The target is an oxidoreductase FAD/NAD(P)-binding domain-containing protein from Cryobacterium sp. TMS1-20-1.

Target sequence: MFTENARTSPRVVLIAAGIGVAPIRSLLETVSFAPGHATVLLRSHSVGDTYLVDELTDLCRLRGAQLRVIAGKRPKGVSTWLPADAAKAGITLKKIVPELTSSDIYICGPRPWTDAVVRDARSGGVPKKQIHYERFDW

Starting nanobody, numbered sequentially along the chain: QVQLQESGGGLVQPGGSLRLSCAASGSTVSGNSVGWYRQAPGKQREPVAISFISGFVFYAEPVKGRFTISRDNAQNKVYLQMNSLKPEDTAVYYCWLRDEATGRKSWGQGTQVTVSS

Folding the sequences together gives this model.
């Protein structure tokens, strides 16, 4: 699982989809950051349909992390990790988290989706060593 | 033909609030992505808040926690509630709609918001 040993910055961005929410929630319990230096992004298929949202909301409030839920159906073929309409409007990970390049990014979700998040982060200028991910191969 | 008419702009002191309204005609708010962009003097037009038809709501980082976008589908309107206003929020605010069926983007004429003591 993820460890603090690979950490390179005081800011963190935690990004999850599907069953990847549970590992990200566990990381949020243990990862070190000052209040205001953590952002949690949850990808779900629809509003109000996100597993563990209430628990994560409470944990983010207690730890001073920002929680953002990104709802919407995932496009077939996985050309983007964001909802298609947001991607077409030019919304990127960098626009959602402007401090992205000064953050360690932790990603957990299905392989095609995780690969798309990594591509977006790299296009936003994030070095490979700041990107930490686990994906489910199938 | 889609027309968007903004209202609710004006002069307000720092820390104050304004509510912008956008009335749409020629298309529906309920079926489309809608939102607000702004353009400050000498800067490019930038997205402020967008309510995507997918259910995703985007807020630009400088306004997150202070601004709230909402829809009134019955009245075919989009609102932007702006709280804790700062001088750097001074800009022309534009209503925006993307027709999901055609991909065509429509803009309002803009409403001036000035935050100054």

Every structure and binding outcome here comes from computational prediction, and none has been measured.

The first variant carries I53K, in the binder's CDR2 loop, where Ile53 makes a backbone hydrogen bond to the target's Asp85. Given this substitution, the variant is expected to surpass the starting design in binding the target. Lys53 keeps the same backbone bond and adds no steady contact. A positive charge near an aspartate could help, but no salt bridge appears, so that explanation is tentative. I53K is carried forward, and this variant becomes the baseline.

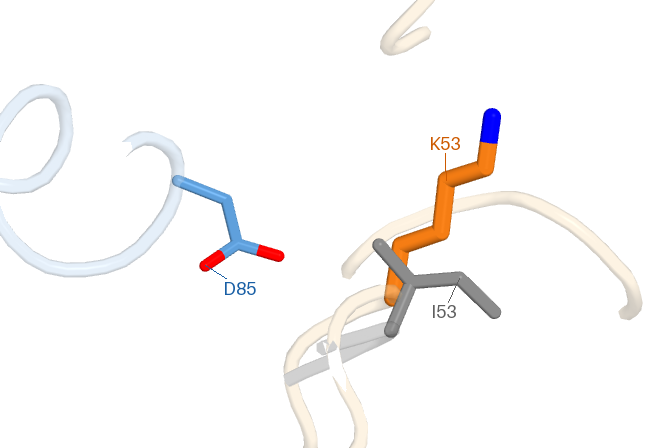
I53K beside the target's Asp85, with the old side chain in gray, the new one in orange and target residues in blue. Only one of the repeated predictions is pictured each time, with dashes for its possible hydrogen bonds; a bond that most other predictions lack is treated as absent in the text.

Next comes I50Y, also in CDR2. The binder's Ile50 only grazes the target's Ile91. According to the structural model, the substitution sharply decreases binding. The complex has no reliable predicted arrangement, so there are no new contacts to inspect. Tyrosine is larger and more rigid than isoleucine, but nothing here shows whether that is the cause. The baseline stays.

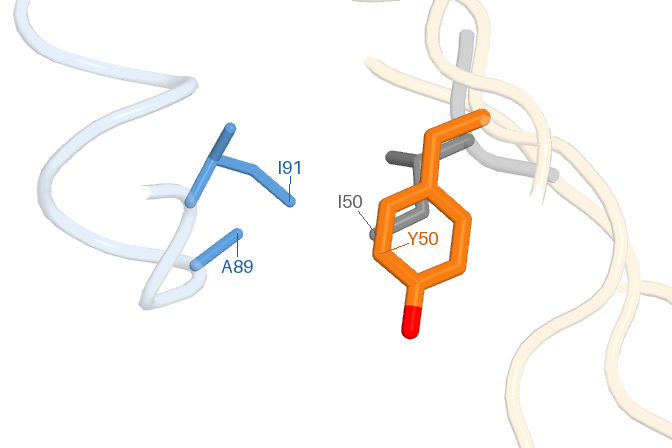
I50Y with the target's Ala89 and Ile91.

S33D changes a CDR1 serine that lightly brushes the target's Asp85. When it is modeled, the complex is strongly destabilized, and the binder no longer settles in a definite place. The likely reason is electrostatic: the substitution brings a carboxylate close to another carboxylate, one that the binder's CDR2 uses for hydrogen bonding. The variant is dropped.

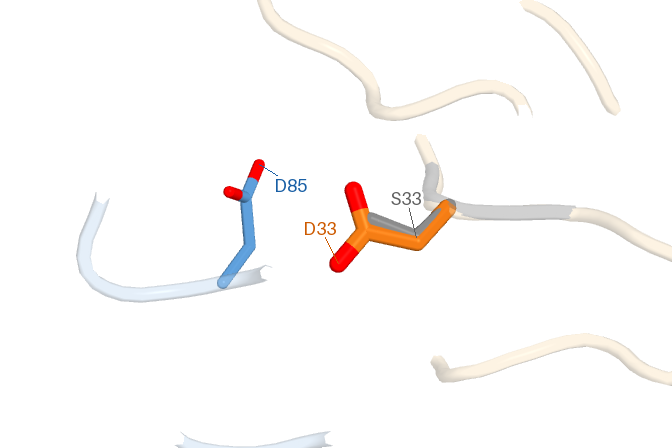
S33D overlaid on the baseline pose, near the target's Asp85.

F52L acts on the middle of the CDR2 contact surface, where the binder's Phe52 rests against the target's Asp85, Ala86, Ala89 and Ile91. The predicted verdict is strongly detrimental, with no trustworthy placement of the binder. Leucine is hydrophobic too, but it is smaller and lacks a flat face. Alanines leave room for a partner to approach closely, and a broad ring probably covers this patch in a way that leucine cannot. Phe52 stays.

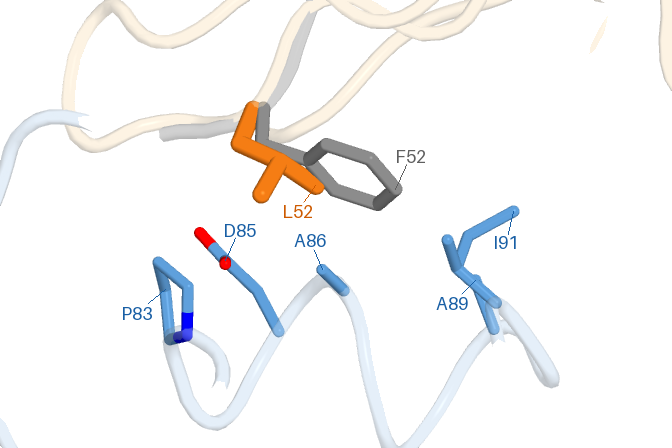
F52L overlaid on the baseline pose, with the target's Pro83, Asp85, Ala86, Ala89 and Ile91.

The next variant reverses two charges in CDR3 with R98D and E100K. The binder's Arg98 hydrogen bonds to the backbone of the target's Asp85 and leans on its Lys88, while the binder's Glu100 sits near the like-charged Asp85. If you make both substitutions, predicted binding goes far down, and the pose becomes uncertain. On paper the swap looks complementary, with an acid near the target's lysine and a base near its aspartate. However, aspartate cannot replace arginine's long reach or donate the same hydrogen bond. Either substitution could be responsible, and neither is kept.

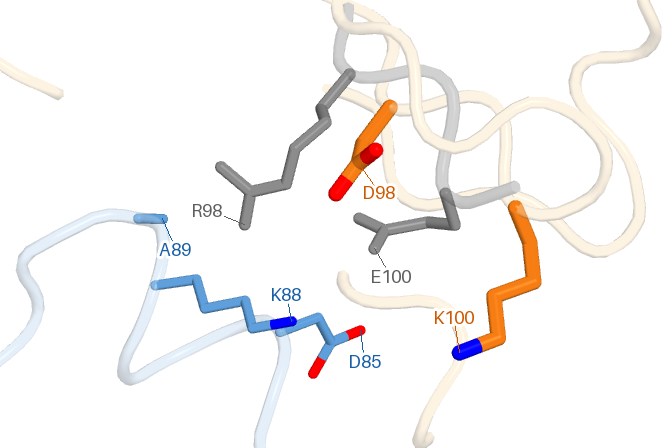
R98D and E100K with the target's Asp85, Lys88 and Ala89.

F52E returns to the binder's Phe52, the ring lying across the target's Asp85, Ala86, Ala89 and Ile91. With glutamate there, the variant is expected to fall far short of the baseline, and no dependable complex emerges. Glutamate would put a negative charge on a mostly nonpolar patch beside an aspartate. Since uncharged leucine also fares badly, losing the ring is the simplest explanation for both results. The baseline is unchanged.

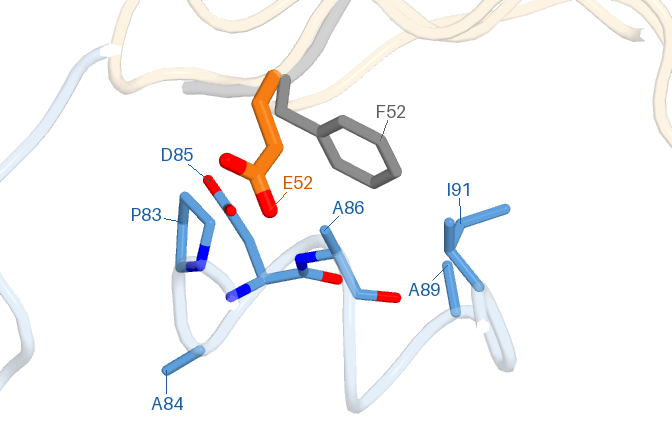
F52E overlaid on the baseline pose, with the target's Pro83, Ala84, Asp85, Ala86, Ala89 and Ile91.

E100I, on its own, replaces the binder's Glu100, which lies close to the negative charge of the target's Asp85. According to the model, it greatly decreases binding and leaves the binder's position unresolved. The contacts do not explain this, since removing a like charge would normally be welcome. Perhaps glutamate supports the shape of CDR3, or this spot needs a polar residue. Glu100 is retained.

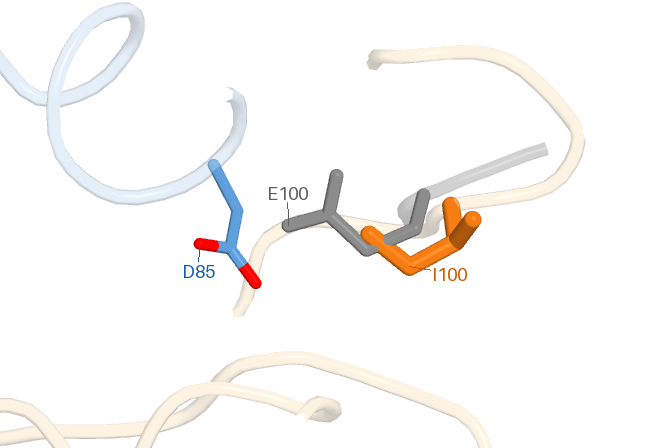
E100I overlaid on the baseline pose, near the target's Asp85.

S54N and F58Y arrive together in CDR2. The binder's Ser54 touches the target's Pro83 and hydrogen bonds to Asp85 through both backbone and side chain. The binder's Phe58 nestles against the target's Ile91, Lys95 and Ile96. When the pair is modeled, the complex is severely destabilized and has no clear geometry. Asparagine may be too long to reproduce serine's close hydrogen bonding, while tyrosine brings a hydroxyl to a largely nonpolar contact. This variant cannot separate the two effects, and both substitutions are set aside.

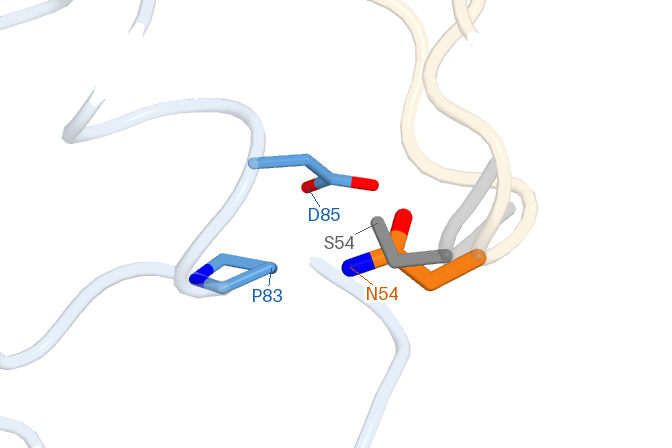
S54N overlaid on the baseline pose, with the target's Pro83 and Asp85.

D99N and K105E alter two CDR3 residues, Asp99 and Lys105, that have no consistent contact with the target. The computed verdict on the pair is beneficial. Neither new side chain makes a steady contact either, but elsewhere the binder's Lys64 gains a hydrogen bond to the target's Gln66, and the binder's Glu100 now rests against the target's Asp85. The effect is probably indirect, perhaps through the conformation of CDR3, and cannot be credited to either substitution alone. Both join I53K in the new baseline.

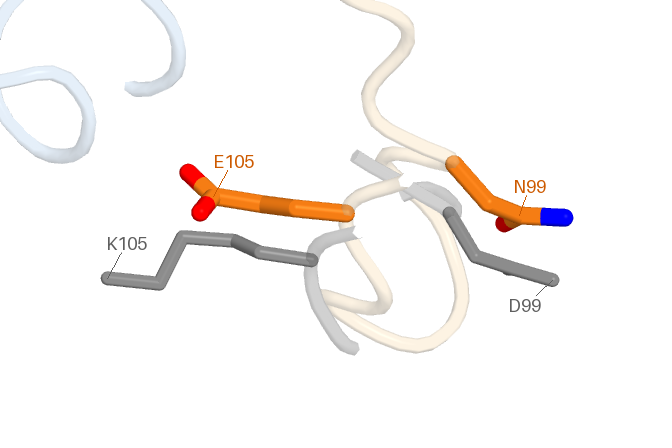
D99N and K105E, with no target residue close enough to be drawn.

A101R puts a long, positive side chain in place of the binder's Ala101, another CDR3 residue without a steady target contact. If you make this substitution, predicted binding stays about where it was. Arg101 finds no lasting partner on the target, which suggests that it points into solvent, where its size and charge matter little. The baseline keeps alanine.

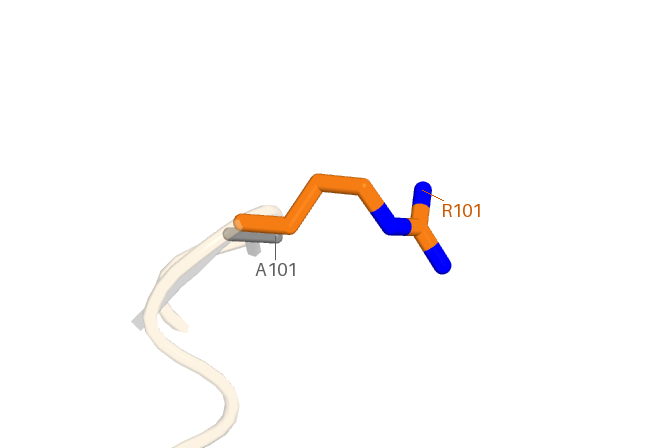
A101R, with no target residue near enough to show.

F58I replaces the binder's ring that sits against the target's Ile91, Lys95 and Ile96. Given this substitution, the variant is expected to bind far less well than the baseline, and it yields no credible pose. Isoleucine preserves hydrophobicity, but its short, branched shape probably cannot span the target's isoleucines and the hydrocarbon stem of its lysine. Phe58 stays.

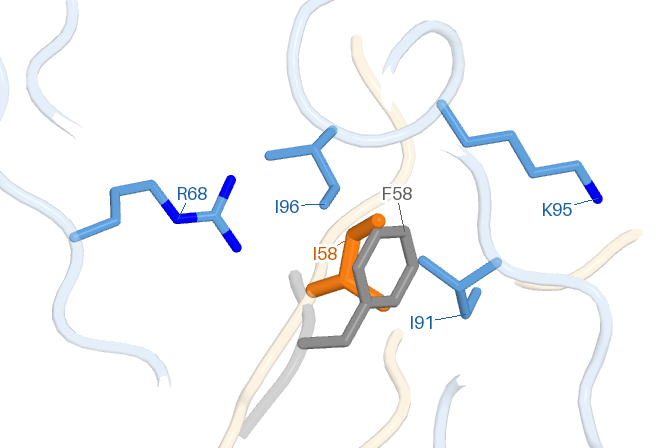
F58I with the target's Arg68, Ile91, Lys95 and Ile96.

F58Y now appears with Y59F, moving a hydroxyl between neighboring CDR2 rings. The binder's Phe58 contacts the target's Ile91, Lys95 and Ile96, while its Tyr59 only skims the target's Arg68. According to the model, the pair leaves binding essentially unaffected. Tyr58 still lies against Ile91 and Lys95, though no longer Ile96, and Phe59 has no steady contact. Position 58 therefore seems to accept another aromatic ring, at least in this setting. That shifts suspicion toward S54N in the earlier pair, although the baseline has changed since then. Neither substitution is adopted.

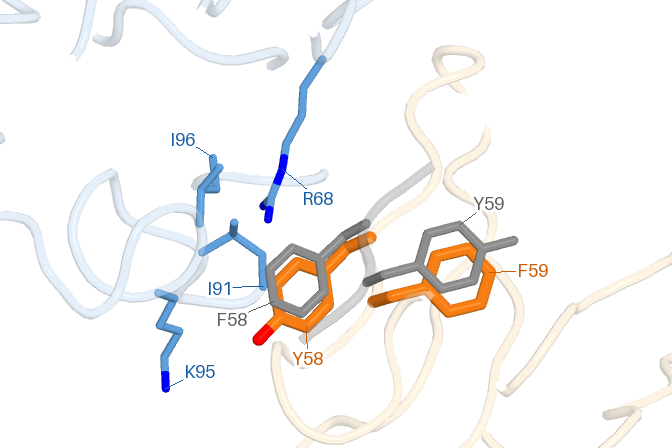
F58Y and Y59F with the target's Arg68, Ile91, Lys95 and Ile96.

Another variant combines F58Y with I50T. The binder's Phe58 again starts against the target's Ile91, Lys95 and Ile96, and in this baseline its Ile50 has no steady target contact. When the two substitutions are modeled, the complex is destabilized. Tyr58 touches Ile91 and Lys95 as before, Thr50 does not engage the target, and the binder's Lys64 loses its hydrogen bond to the target's Gln66. Because F58Y is tolerated alongside Y59F, threonine is the likelier cause, though it is not tested alone. A smaller, more polar residue may give less support to the binder's nearby rings. The baseline stands.

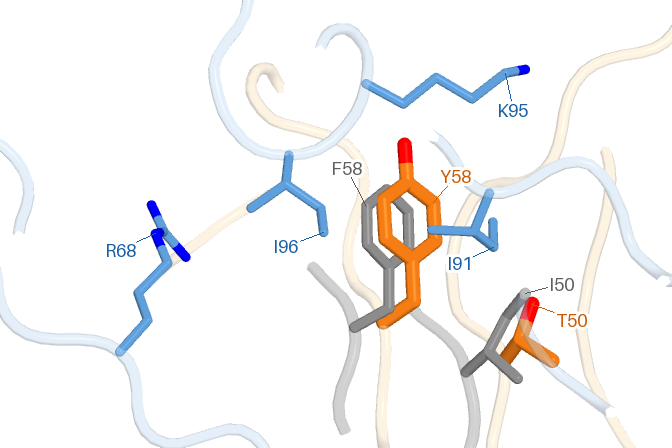
F58Y and I50T with the target's Arg68, Ile91, Lys95 and Ile96.

F56V and V57I change adjacent CDR2 positions. The binder's Phe56 lies against the target's Ile70 and Ala86, and its Val57 just reaches the target's Arg68. The predicted verdict is heavily detrimental, and the binder cannot be placed with confidence. Valine would struggle to bridge Ile70 on a target strand and Ala86 on a target helix, so loss of the ring is the more plausible cause. A contribution from V57I cannot be excluded, and both are discarded.

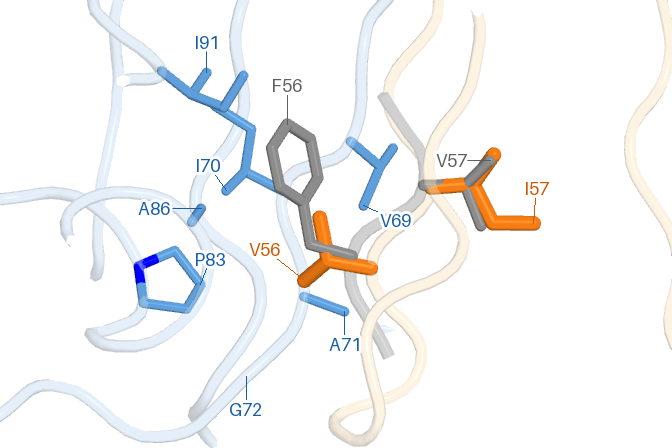
F56V and V57I overlaid on the baseline pose, with target residues including Ile70, Pro83, Ala86 and Ile91.

I50Y is tried again, now on the baseline containing D99N and K105E, where the binder's Ile50 makes no steady contact with the target. If you make the substitution here, predicted binding goes up. Tyr50 reaches the target's Ala89 and Ile91, apparently extending the surface covered by the binder's Phe52. The binder's Val57 also gains a backbone hydrogen bond to the target's Arg68, while its Lys64 stops resting against that arginine. The same substitution fared very badly without the CDR3 pair, so the ring's benefit seems to depend on that background, for reasons the contacts do not reveal. I50Y is kept.

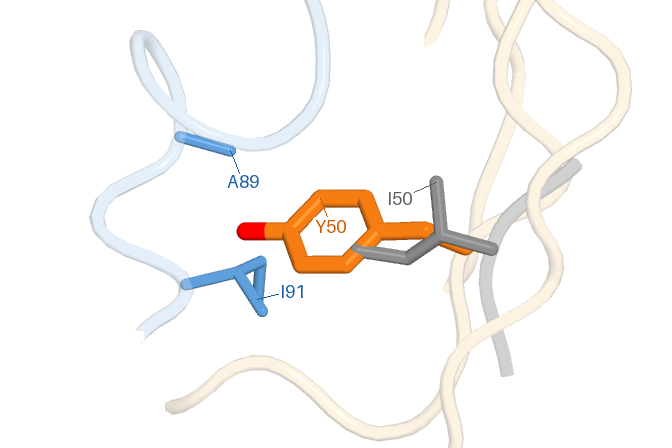
I50Y on the later baseline, with the target's Ala89 and Ile91.

This last variant, carrying I50Y, I53K, D99N and K105E, is the best overall. It is predicted to bind far better than the starting design, though confidence in its modeled interface is only moderate.

Final sequence: QVQLQESGGGLVQPGGSLRLSCAASGSTVSGNSVGWYRQAPGKQREPVAYSFKSGFVFYAEPVKGRFTISRDNAQNKVYLQMNSLKPEDTAVYYCWLRNEATGRESWGQGTQVTVSS

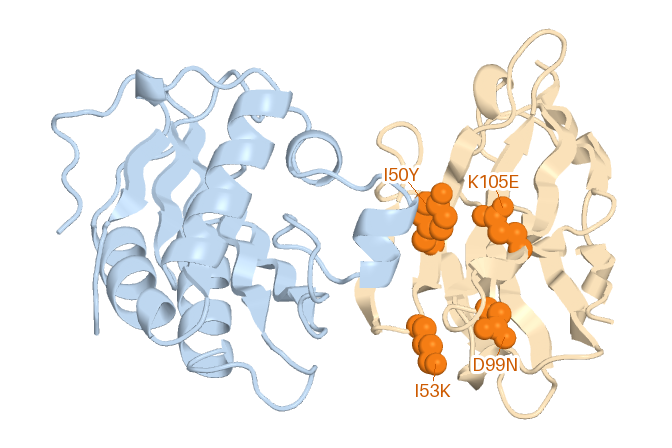
The final complex, with the target in pale blue, the binder in pale orange and side chains that differ from the start as orange spheres.

For this target, the predictions favor a cluster of CDR2 aromatic rings over the patch formed by its Ile70, Ala86, Ala89, Ile91, Lys95 and Ile96. The binder does best with phenylalanine at 52 and 56, an aromatic ring at 58, and tyrosine at 50 when Asn99 and Glu105 are present. Every variant that trades a ring at 52, 56 or 58 for a nonaromatic side chain fares much worse, even when the replacement is hydrophobic.

The polar anchor is the target's Asp85, which takes hydrogen bonds from the binder's Lys53 backbone, Ser54 and Arg98, while the binder's Val57 backbone holds the target's Arg68. The models favor keeping lysine at 53, a small hydrogen-bonding residue at 54 and arginine at 98, although the last two are changed only in pairs. They disfavor new acids near Asp85, at binder positions 33 and 52, but also favor leaving the existing Glu100 in place despite its charge.